# Editing an antibody Fv against peptidyl-prolyl cis-trans isomerase

The target was peptidyl-prolyl cis-trans isomerase: MTVVTTESGLKYEDLTEGSGAEARAGQTVSVHYTGWLTDGQKFDSSKDRNDPFAFVLGGGMVIKGWDEGVQGMKVGGVRRLTIPPQLGYGARGAGGVIPPNATLVFEVELLDV

The starting Fv, numbered sequentially along each chain, was: VH: QVQLQESGPGLVKPSETLSLTCTVSGFLGRFELWHWVRQAPGKGLEWLGVIGVFGRTYYNTPFTSRLTISVDTSKNQFSLKLSSVTAADTAVYYCARLNTASPSHWGQGTLVTVSS VL: EIVLTQSPDFQSVTPKEKVTITCRASQSVSKNLHWYQQKPDQSPKLLIKHASTLESGIPSRFSGSGSGTDFTLTINSLEAEDAATYYCQQDYTYPITFGQGTKLEIK

A model of the two together, with the target as the first chain:
């Protein structure tokens, strides 16, 4: 699959193309995810807990790279997001888990819309 | 297994700030959304707002000027502050996980009475 | 804001009867409509998620249907313990909203 770089600087690659309904802004979506720092250190995974995550897409409750990068996925799909700091946690990072100015890598599986 | 427990004063004077804390067990501050919902005596359920573990919030429109929700991931807690309370704010307050991709979880609820 | 209107507000019903409660959304919520049961002095309990999916541990006499704007909760063969207030709730978009409630009593 081809890596896409959007105007915001988000990079994404569809590792598995879904066949189900498409995720659109304004909908609640359910995902599994795994997140890493660029050195390969995993900092979180919903799969490790078997605990899917649901949120209103485009609602501002997740980092900007997710609100942009999950749009257009289809149910059953897996997308890798490479999220520059301005679309993630920025210069502040996230309390001992995400360092300042970190680029983040996520694999996001869309489970339902 | 996720469990939620509300705590805080049950009596608050008019014009003061209502302050509650929800302690979460079985979930350690991951990407999750935590909600506050209230119910006035004999009335229906009213959604107040939501917070994510990174601190981003969304408040229901009537409460945008008075409501603050915050999170302390080191304590597995999130909190509610509602300023300038009146008798209309008397209610049972619930913290909740409303993640319908997984089982939902509600605290037991705590009654807060606003009275002089 | 999406307004959820339930019908009826109150119903007194005989055990073993079929009960139907409706919820109408002011605009489409797709399938993002959930049903709760609340007994006096208890927290709400999720019965049905995503319009029609029965939550684990809920008796099969409960079922849900609908999508878009019109939704129904059905209780086949009402039991005495089903006396409660029932709420629909949408999470299609913020703010999250609840219906006004439907109180069921047993004759």
């Amino acid at each position: 699959m081809t890596v896409v770089t959007t105007e915001s600087g988000l990079k994404y690659e569809d590792l598995t193309e879904g066949s189900g309904a498409e995720a659109r802004a304004g909908q609640t979506v359910s995902v599994h995810y795994t997140g890493w720092l660029t050195d390969g250190q995993k900092f979180d995974s919903s799969k490790d807990r078997n605990d899917p995550f649901a949120f209103v897409l485009g609602g501002g409750m997740v980092i900007k790279g997710w609100d942009e990068g999950v749009q257009g996925m289809k149910v059953g799909g897996v997308r890798r997001l490479t999220i520059p700091p301005q679309l993630g946690y920025g210069a502040r990072g996230a309390g001992g888990v995400i360092p300042p100015n970190a680029t983040l890598v996520f694999e996001v599986e869309l489970l339902d819309v | 297994q996720v469990q939620l427990q509300e705590s805080g004063p049950g009596l608050v004077k008019p014009s003061e700030t209502l302050s509650l804390t929800c302690t979460v067990s079985g979930f350690l501050g991951r990407f999750e959304l935590w909600h506050w919902v209230r119910q006035a005596p004999g009335k229906g359920l009213e959604w107040l707002g939501v917070i994510g573990v990174f601190g981003r919030t969304y408040y229901n429109t009537p409460f945008t000027s008075r409501l603050t929700i915050s999170v302390d991931t080191s304590k597995n807690q999130f909190s509610l502050k509602l300023s300038s309370v009146t008798a209309a704010d008397t209610a049972v307050y619930y913290c909740a996980r409303l993640n319908t991709a997984s089982p939902s979880h509600w605290g037991q609820g705590t009654l807060v009475t606003v009275s002089s | 804001e999406i307004v959820l209107t339930q019908s009826p507000d109150f119903q007194s019903v005989t055990p073993k009867e079929k009960v139907t409660i409706t919820c109408r959304a002011s605009q489409s919520v797709s399938k993002n409509l959930h049903w709760y049961q609340q007994k006096p002095d208890q927290s709400p309990k999720l019965l049905i998620k995503h319009a029609s999916t029965l939550e684990s541990g809920i008796p099969s006499r409960f079922s849900g249907s609908g999508s878009g704007t019109d939704f129904t909760l059905t209780i086949n063969s009402l039991e005495a313990e089903d006396a409660a207030t029932y709420y629909c709730q949408q999470d299609y978009t913020y703010p999250i909203t609840f219906g006004q409630g439907t109180k069921l009593e047993i004759k």

Every structure and outcome here came from computation, and none was measured.

## VH phenylalanine 31 to leucine, VL tyrosine 92 to histidine

Basically, these two edits left predicted binding where it was. In CDR-H1, VH Phe31 had nestled among five target aromatics. The smaller leucine kept Tyr33, Phe53 and Trp66, lost Tyr89 and Phe106, and added a hydrogen bond from its backbone to Asp44. VL His92 gave up the tyrosine's contact with target Gln27. The starting design remained the current lead.

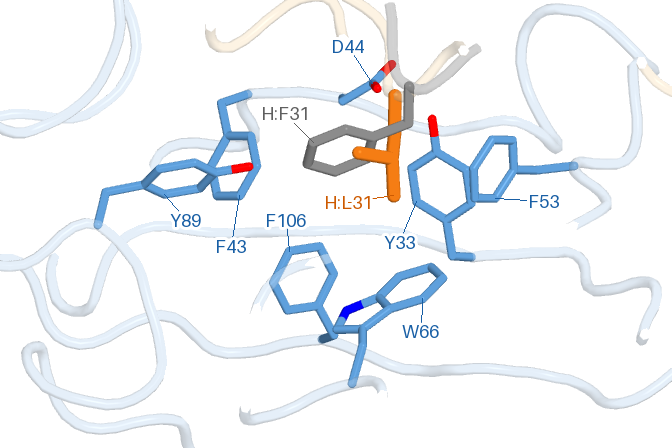
VH phenylalanine 31 to leucine, with the old side chain gray, the new one orange, and target residues including Tyr33, Phe53 and Trp66 blue. The close-ups each come from a single predicted structure, whose polar contacts are dashed; only those that persist from model to model count as bonds in the text.

## VH arginine 30 to serine, VH glutamate 32 to glutamine

This pair, we can note, left predicted affinity about the same. VH Ser30 added hydrogen bonds to target Asp44, and VH Gln32 replaced a like-charge encounter with target Asp51 by a hydrogen bond. Both looked chemically helpful, so the contacts did not explain the lack of gain. Neither edit was kept.

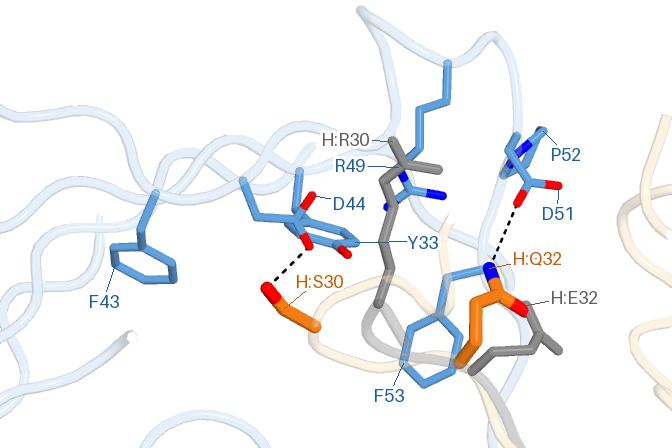
VH arginine 30 to serine and glutamate 32 to glutamine, near target Asp44 and Asp51.

## VH arginine 56 to asparagine, VL tyrosine 92 to arginine

For predicted binding, this combination was beneficial. In CDR-H2, VH Asn56 preserved the hydrogen bond to the backbone of target Gly60 and also leaned on Met61. In CDR-L3, VL Arg92 lay against target Gln27, as the tyrosine had. The shorter asparagine may have fitted the target loop more closely, but neither edit was tested alone. Both entered the current lead.

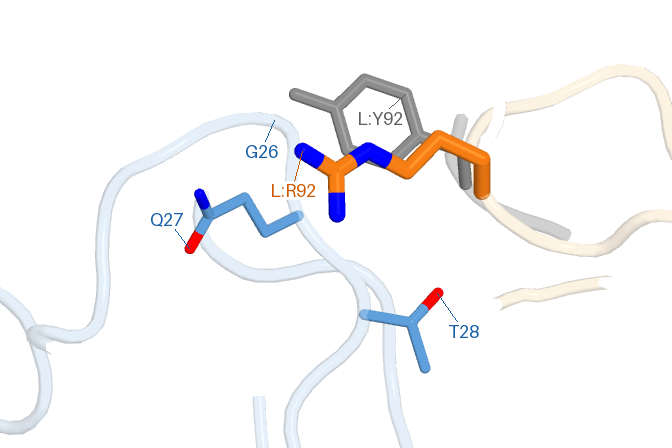
VL tyrosine 92 to arginine, beside target Gly26, Gln27 and Thr28.

## VH phenylalanine 27 to lysine, VH arginine 97 to glutamine

With these edits, predicted affinity fell sharply. VH Phe27 had only grazed target Arg49, and lysine found no lasting partner. In CDR-H3, VH Arg97 had formed a salt bridge with target Asp51, which neutral glutamine could not replace. Nearby, VH Phe54 traded target Met61 and Val62 for Ala94. The missing salt bridge seemed the likeliest cost, and the variant was dropped.

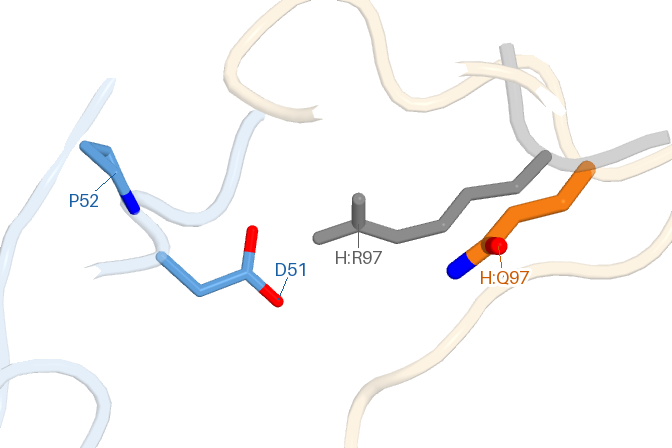
VH arginine 97 to glutamine, with target Asp51 and Pro52.

## VH arginine 30 to serine, VH phenylalanine 54 to asparagine

Basically, this pair pushed modelled binding neither up nor down. VH Ser30 again hydrogen-bonded to target Asp44. The ring of VH Phe54 had rested on target Met61, Val62 and Tyr89, whereas asparagine only skimmed that region, and VH Asn56 slipped off Met61. The ring therefore looked dispensable, at least alongside the serine. The current lead stood.

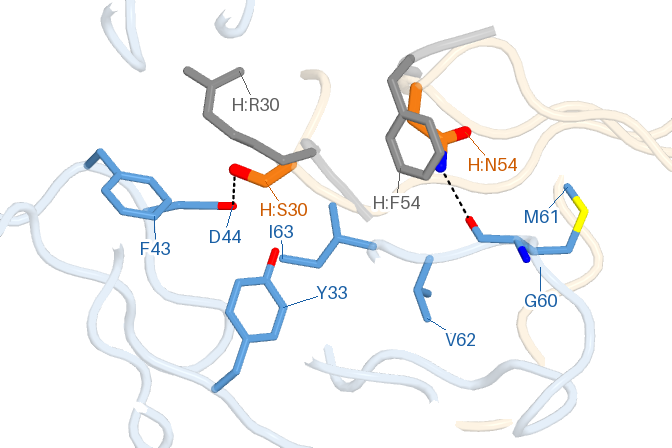
VH arginine 30 to serine and phenylalanine 54 to asparagine, with target Asp44, Met61 and Val62.

## VH glycine 29 to isoleucine, VH leucine 33 to glutamine

These edits, we should note, greatly weakened predicted affinity and were discarded. VH Gly29 had made no steady contact, while VH Leu33 had covered a hydrophobic patch of target Phe53, Phe55 and Met61. The variant could not be placed reliably on the target, so there were no new contacts to tell us which edit mattered.

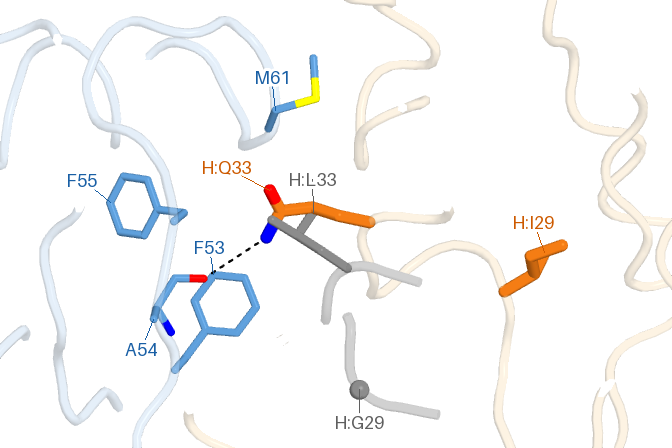
VH leucine 33 to glutamine and glycine 29 to isoleucine, with target Phe53, Phe55 and Met61.

## VH arginine 97 to asparagine, VL tyrosine 94 to glycine

For computed binding, this pair was severely detrimental. It removed both the charge that paired with target Asp51 and the CDR-L3 ring that lay on target Val56 and Met61. Either loss could have been costly, but the variant's binding geometry was too uncertain to interpret. The current lead was unchanged.

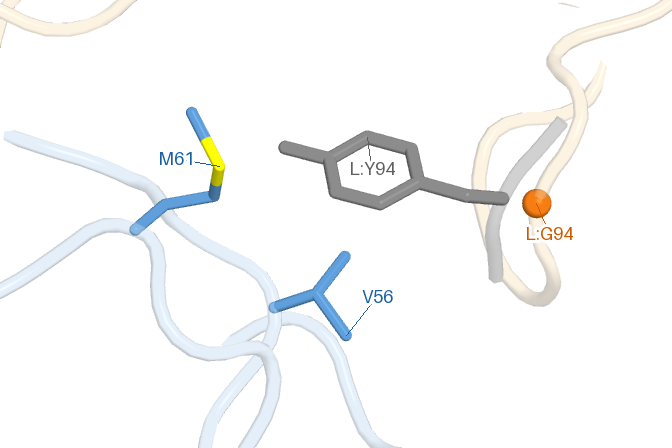
VL tyrosine 94 to glycine near target Val56 and Met61, with the variant laid onto the earlier design's pose.

## VH valine 53 to threonine, VH phenylalanine 54 to asparagine

With these neighboring edits, predicted affinity rose, and both joined the current lead. Neither valine nor threonine at VH 53 held a steady contact, and VH Asn54 merely brushed target Gly60 through Ile63, giving up the ring's packing. Elsewhere, VL Thr93 gained a hydrogen bond to the backbone of target Gly26, while VH Asn56 lost Met61. The same asparagine had brought no gain beside VH Ser30, which hinted at a role for the threonine, although the local contacts did not explain it.

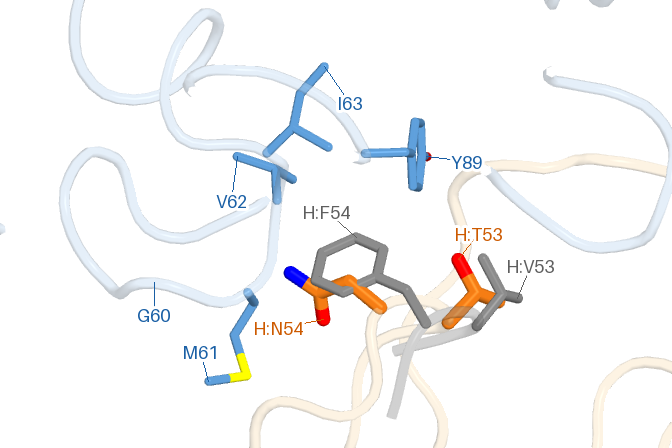
VH phenylalanine 54 to asparagine and valine 53 to threonine, with target Gly60 through Ile63 and Tyr89.

## VH glutamate 32 to isoleucine, VH asparagine 99 to valine

Basically, these edits pushed predicted binding downward, and they were not kept. VH Ile32 removed the like charge near target Asp51 but made only glancing contact with Phe53. VH Asn99 had hydrogen-bonded to the backbone of target Pro52 and Ala54, which a valine side chain cannot do. The bond from VL Thr93 to target Gly26 also disappeared. Those losses probably outweighed any relief from repulsion.

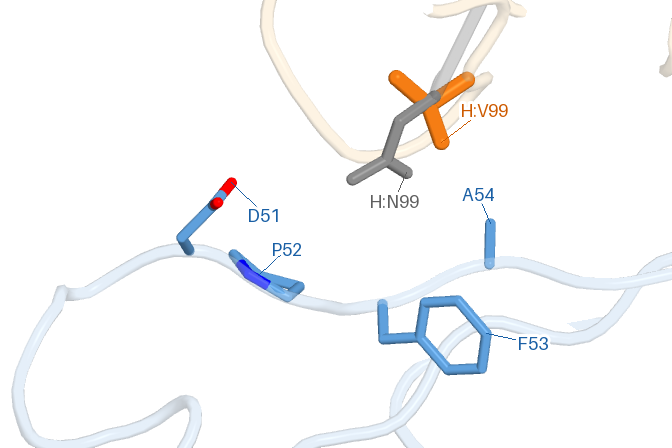
VH asparagine 99 to valine, beside target Pro52 and Ala54.

## VH arginine 30 to glycine, VH serine 102 to proline

The thing to note about this pair was a large drop in predicted affinity. VH Arg30 had engaged target Asp44 and Val97, whereas glycine offered only a backbone hydrogen bond to Tyr89. VH Pro102 lacked the hydroxyl that had bonded to target Asp51. Glycine loosens a backbone and proline constrains it, so loop shape may also have suffered. Both were set aside.

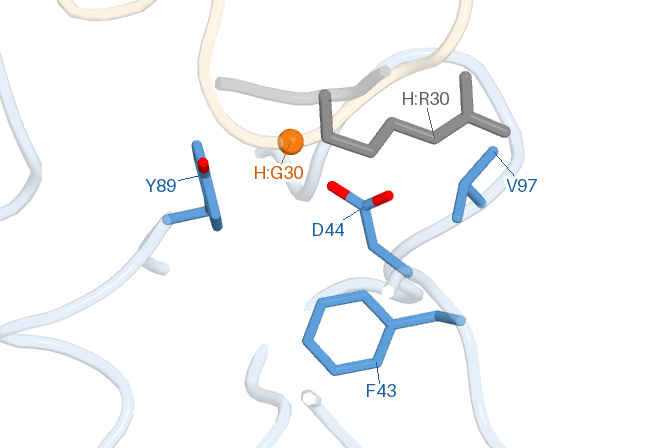
VH arginine 30 to glycine, with target Asp44, Tyr89 and Val97.

## VH arginine 97 to serine, VL tyrosine 94 to arginine

For expected binding, these edits were strongly detrimental, and the current lead stayed. VH Ser97 lost the salt bridge to target Asp51. VL Arg94 reached target Gly59 in place of Val56 and Met61, and VH Arg30 ended up near the like charge of target Arg49. Every replacement of VH Arg97 had fared far worse, which implicated the salt bridge, though each came with a second edit.

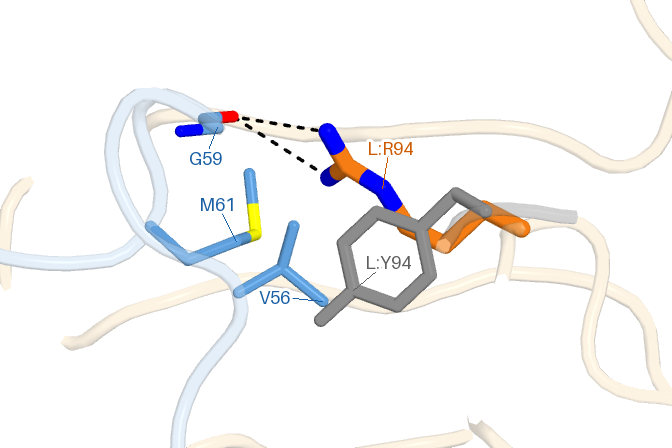
VL tyrosine 94 to arginine, with target Val56, Gly59 and Met61.

## VH tyrosine 58 to asparagine, VL threonine 93 to tyrosine

With this pair, modelled affinity fell. VH 58 stayed in faint contact with target Met61 either way. The clearer change was at VL 93, where tyrosine rested against target Gly26 without the threonine's hydrogen bond to its backbone. That exchange may have been the cost, and neither edit went forward.

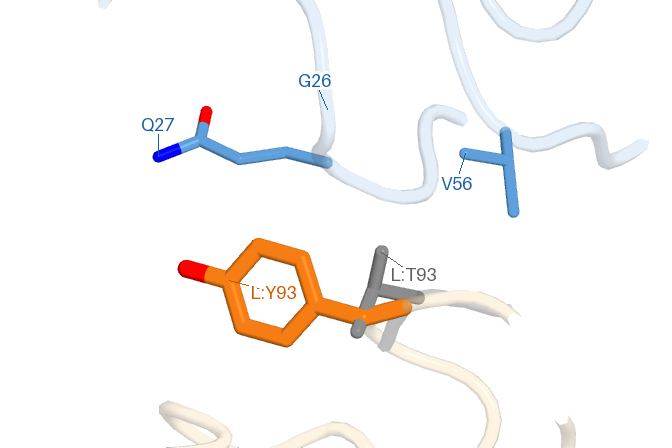
VL threonine 93 to tyrosine, with target Gly26, Gln27 and Val56.

## VH threonine 100 to serine, VL asparagine 32 to histidine

Basically, these edits pushed predicted binding upward. VH 100 only grazed target Ala54 before and after. In CDR-L1, VL Asn32 had hardly reached target Thr28, but histidine packed against Thr28 and Val113 and hydrogen-bonded to the Val113 backbone. VH Phe31 also picked up target Val62. A larger polar ring plausibly bridged a gap here, though its effect was not isolated. Both edits entered the current lead.

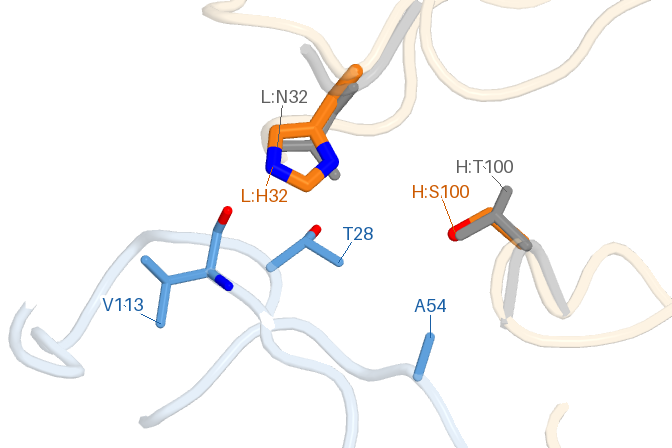
VL asparagine 32 to histidine and VH threonine 100 to serine, with target Thr28, Ala54 and Val113.

## VH valine 50 to proline, VL aspartate 91 to asparagine

This combination, we should note, weakened predicted affinity and was dropped. VH Pro50 still met target Met61, and VL Asn91 still bonded through its backbone to target Thr28. The losses lay elsewhere, as VH Phe27 left target Arg49 and VL His32 left Thr28. With the edited sites keeping their contacts, an indirect shift in fit was one possible explanation.

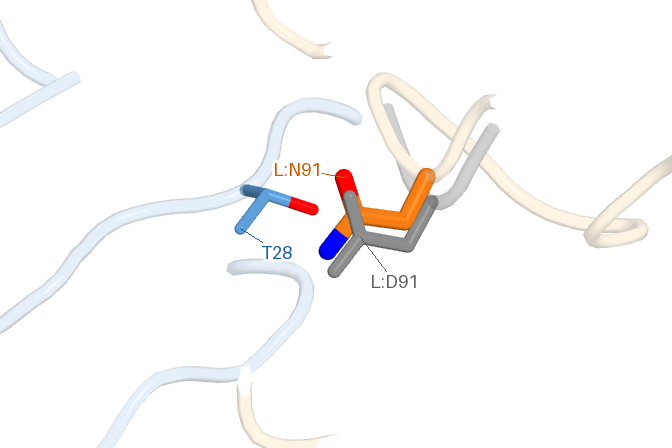
VL aspartate 91 to asparagine, beside target Thr28.

## VH glycine 29 to isoleucine, VL isoleucine 96 to phenylalanine

For modelled binding, this pair was beneficial. VL Phe96 reached target Val56, adding a hydrophobic contact where isoleucine had held none. VH Ile29 lost the glycine's faint contacts with target Asp44 and Arg49, and its neighbors rearranged. VH Arg30 traded target Asp44 for Ala94, VH Phe31 traded Tyr33 for Asp44, and VH Glu32 gained Phe53. The new ring, the resettled loop or both could have helped, and this variant became the current lead.

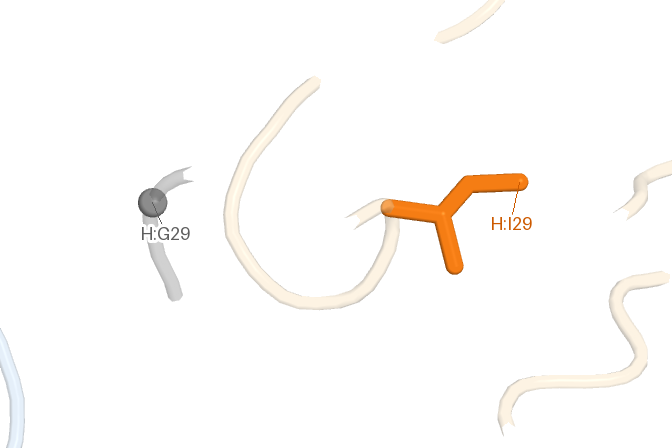
VH glycine 29 to isoleucine, with the old binder laid onto the new pose and no target residue close enough to draw.

## VH leucine 28 to serine, VH leucine 33 to glutamine

With these edits, predicted affinity stayed about where it was, and neither was adopted. VH 28 had no lasting contact in either form. VH Gln33 kept target Phe53 and lost Phe55 and Met61, perhaps compensating with a hydrogen bond to the Ala54 backbone. VH Ile29 and Gln33 had fared very poorly together earlier, so their tolerance here apparently depended on the surrounding sequence.

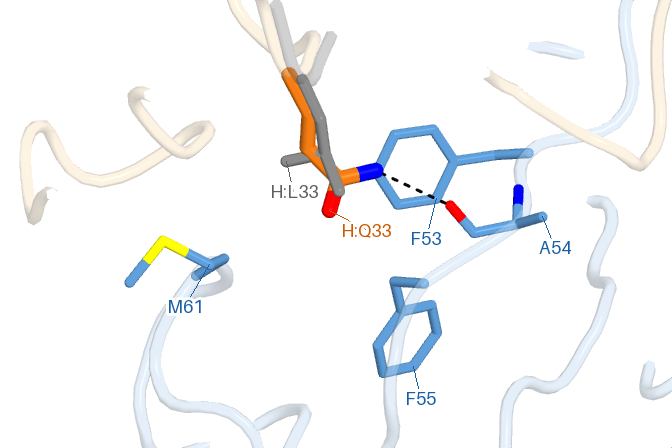
VH leucine 33 to glutamine, with target Phe53, Ala54, Phe55 and Met61.

## VH phenylalanine 31 to valine, VH tyrosine 58 to methionine

Basically, this pair moved computed binding nowhere. VH Phe31 had lain against target Phe43, Asp44 and Val97. Valine met Arg49 instead, while VH Phe27 shifted from Arg49 to Asp51. VH Met58 preserved the tyrosine's packing against target Met61. Neither position seemed to require an aromatic ring, and the current lead was retained.

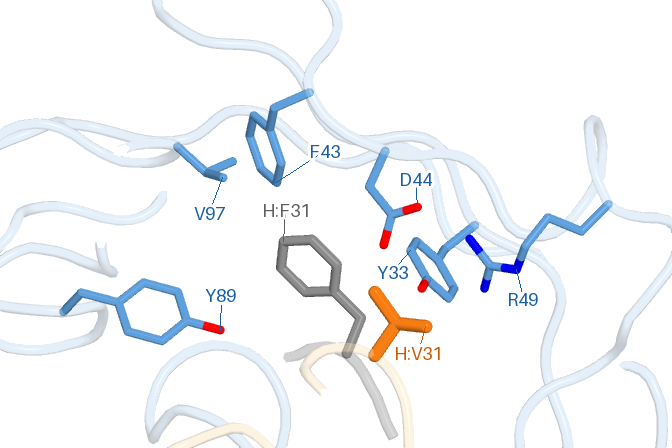
VH phenylalanine 31 to valine, with target Phe43, Asp44, Arg49 and Val97.

## VH asparagine 54 to threonine, VH alanine 101 to tyrosine

These edits, we can note, left expected affinity essentially as it was. In the current lead, VH Asn54 had settled against the target loop, hydrogen-bonding to the backbone of Gly60 and Val62. Threonine kept only a contact with Ile63. VH Tyr101 exchanged the alanine's contact with target Pro52 for Ser30, Ala54 and Asp112, including a hydrogen bond to Asp112, while VH Asn99 lost its bond to Ala54. Gains and losses may have cancelled, and the variant was not kept.

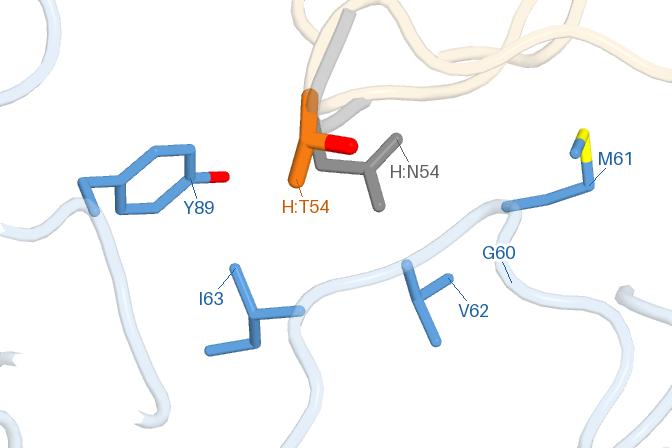
VH asparagine 54 to threonine, with target Gly60 through Ile63 and Tyr89.

## The resulting design

The best design overall was: VH: QVQLQESGPGLVKPSETLSLTCTVSGFLIRFELWHWVRQAPGKGLEWLGVIGTNGNTYYNTPFTSRLTISVDTSKNQFSLKLSSVTAADTAVYYCARLNSASPSHWGQGTLVTVSS VL: EIVLTQSPDFQSVTPKEKVTITCRASQSVSKHLHWYQQKPDQSPKLLIKHASTLESGIPSRFSGSGSGTDFTLTINSLEAEDAATYYCQQDRTYPFTFGQGTKLEIK

It carried Ile29, Thr53, Asn54, Asn56 and Ser100 in VH, with His32, Arg92 and Phe96 in VL. Its predicted binding was far better than that of the start, and its interface was modelled with confidence.

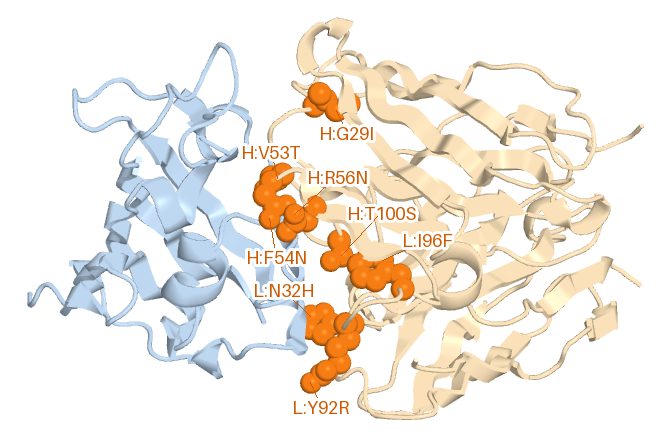
The final complex, with the target pale blue, the binder pale orange, and side chains that differ from the start as orange spheres.

## What this target wanted from a binder

Around target Asp51, the predictions favored a positive charge and hydrogen-bond donors. VH Arg97 supplied the salt bridge, VH Ser102 added a hydroxyl, and VH Asn99 bonded to the nearby backbone. Every variant that replaced one of these fared worse, although always alongside another edit.

Over target Phe53, Phe55, Val56 and Met61, the predictions favored hydrophobic cover from VH Leu33 and Val50 and the rings of VL Tyr94 and Phe96. The target backbone from Gly60 to Val62 was matched by compact polar side chains at VH 53, 54 and 56. At the edge, VL His32, Asp91 and Arg92 engaged target Thr28, the latter two through their backbones, and VL Lys31 paired with target Asp112.

VH 31 tolerated smaller hydrophobic residues, and extra hydrogen bonds did not guarantee a predicted gain. The changes to avoid, as far as paired edits could show, were removing the polar partners around target Asp51, stripping the ring from VL 94, and putting proline at VH 50 or 102.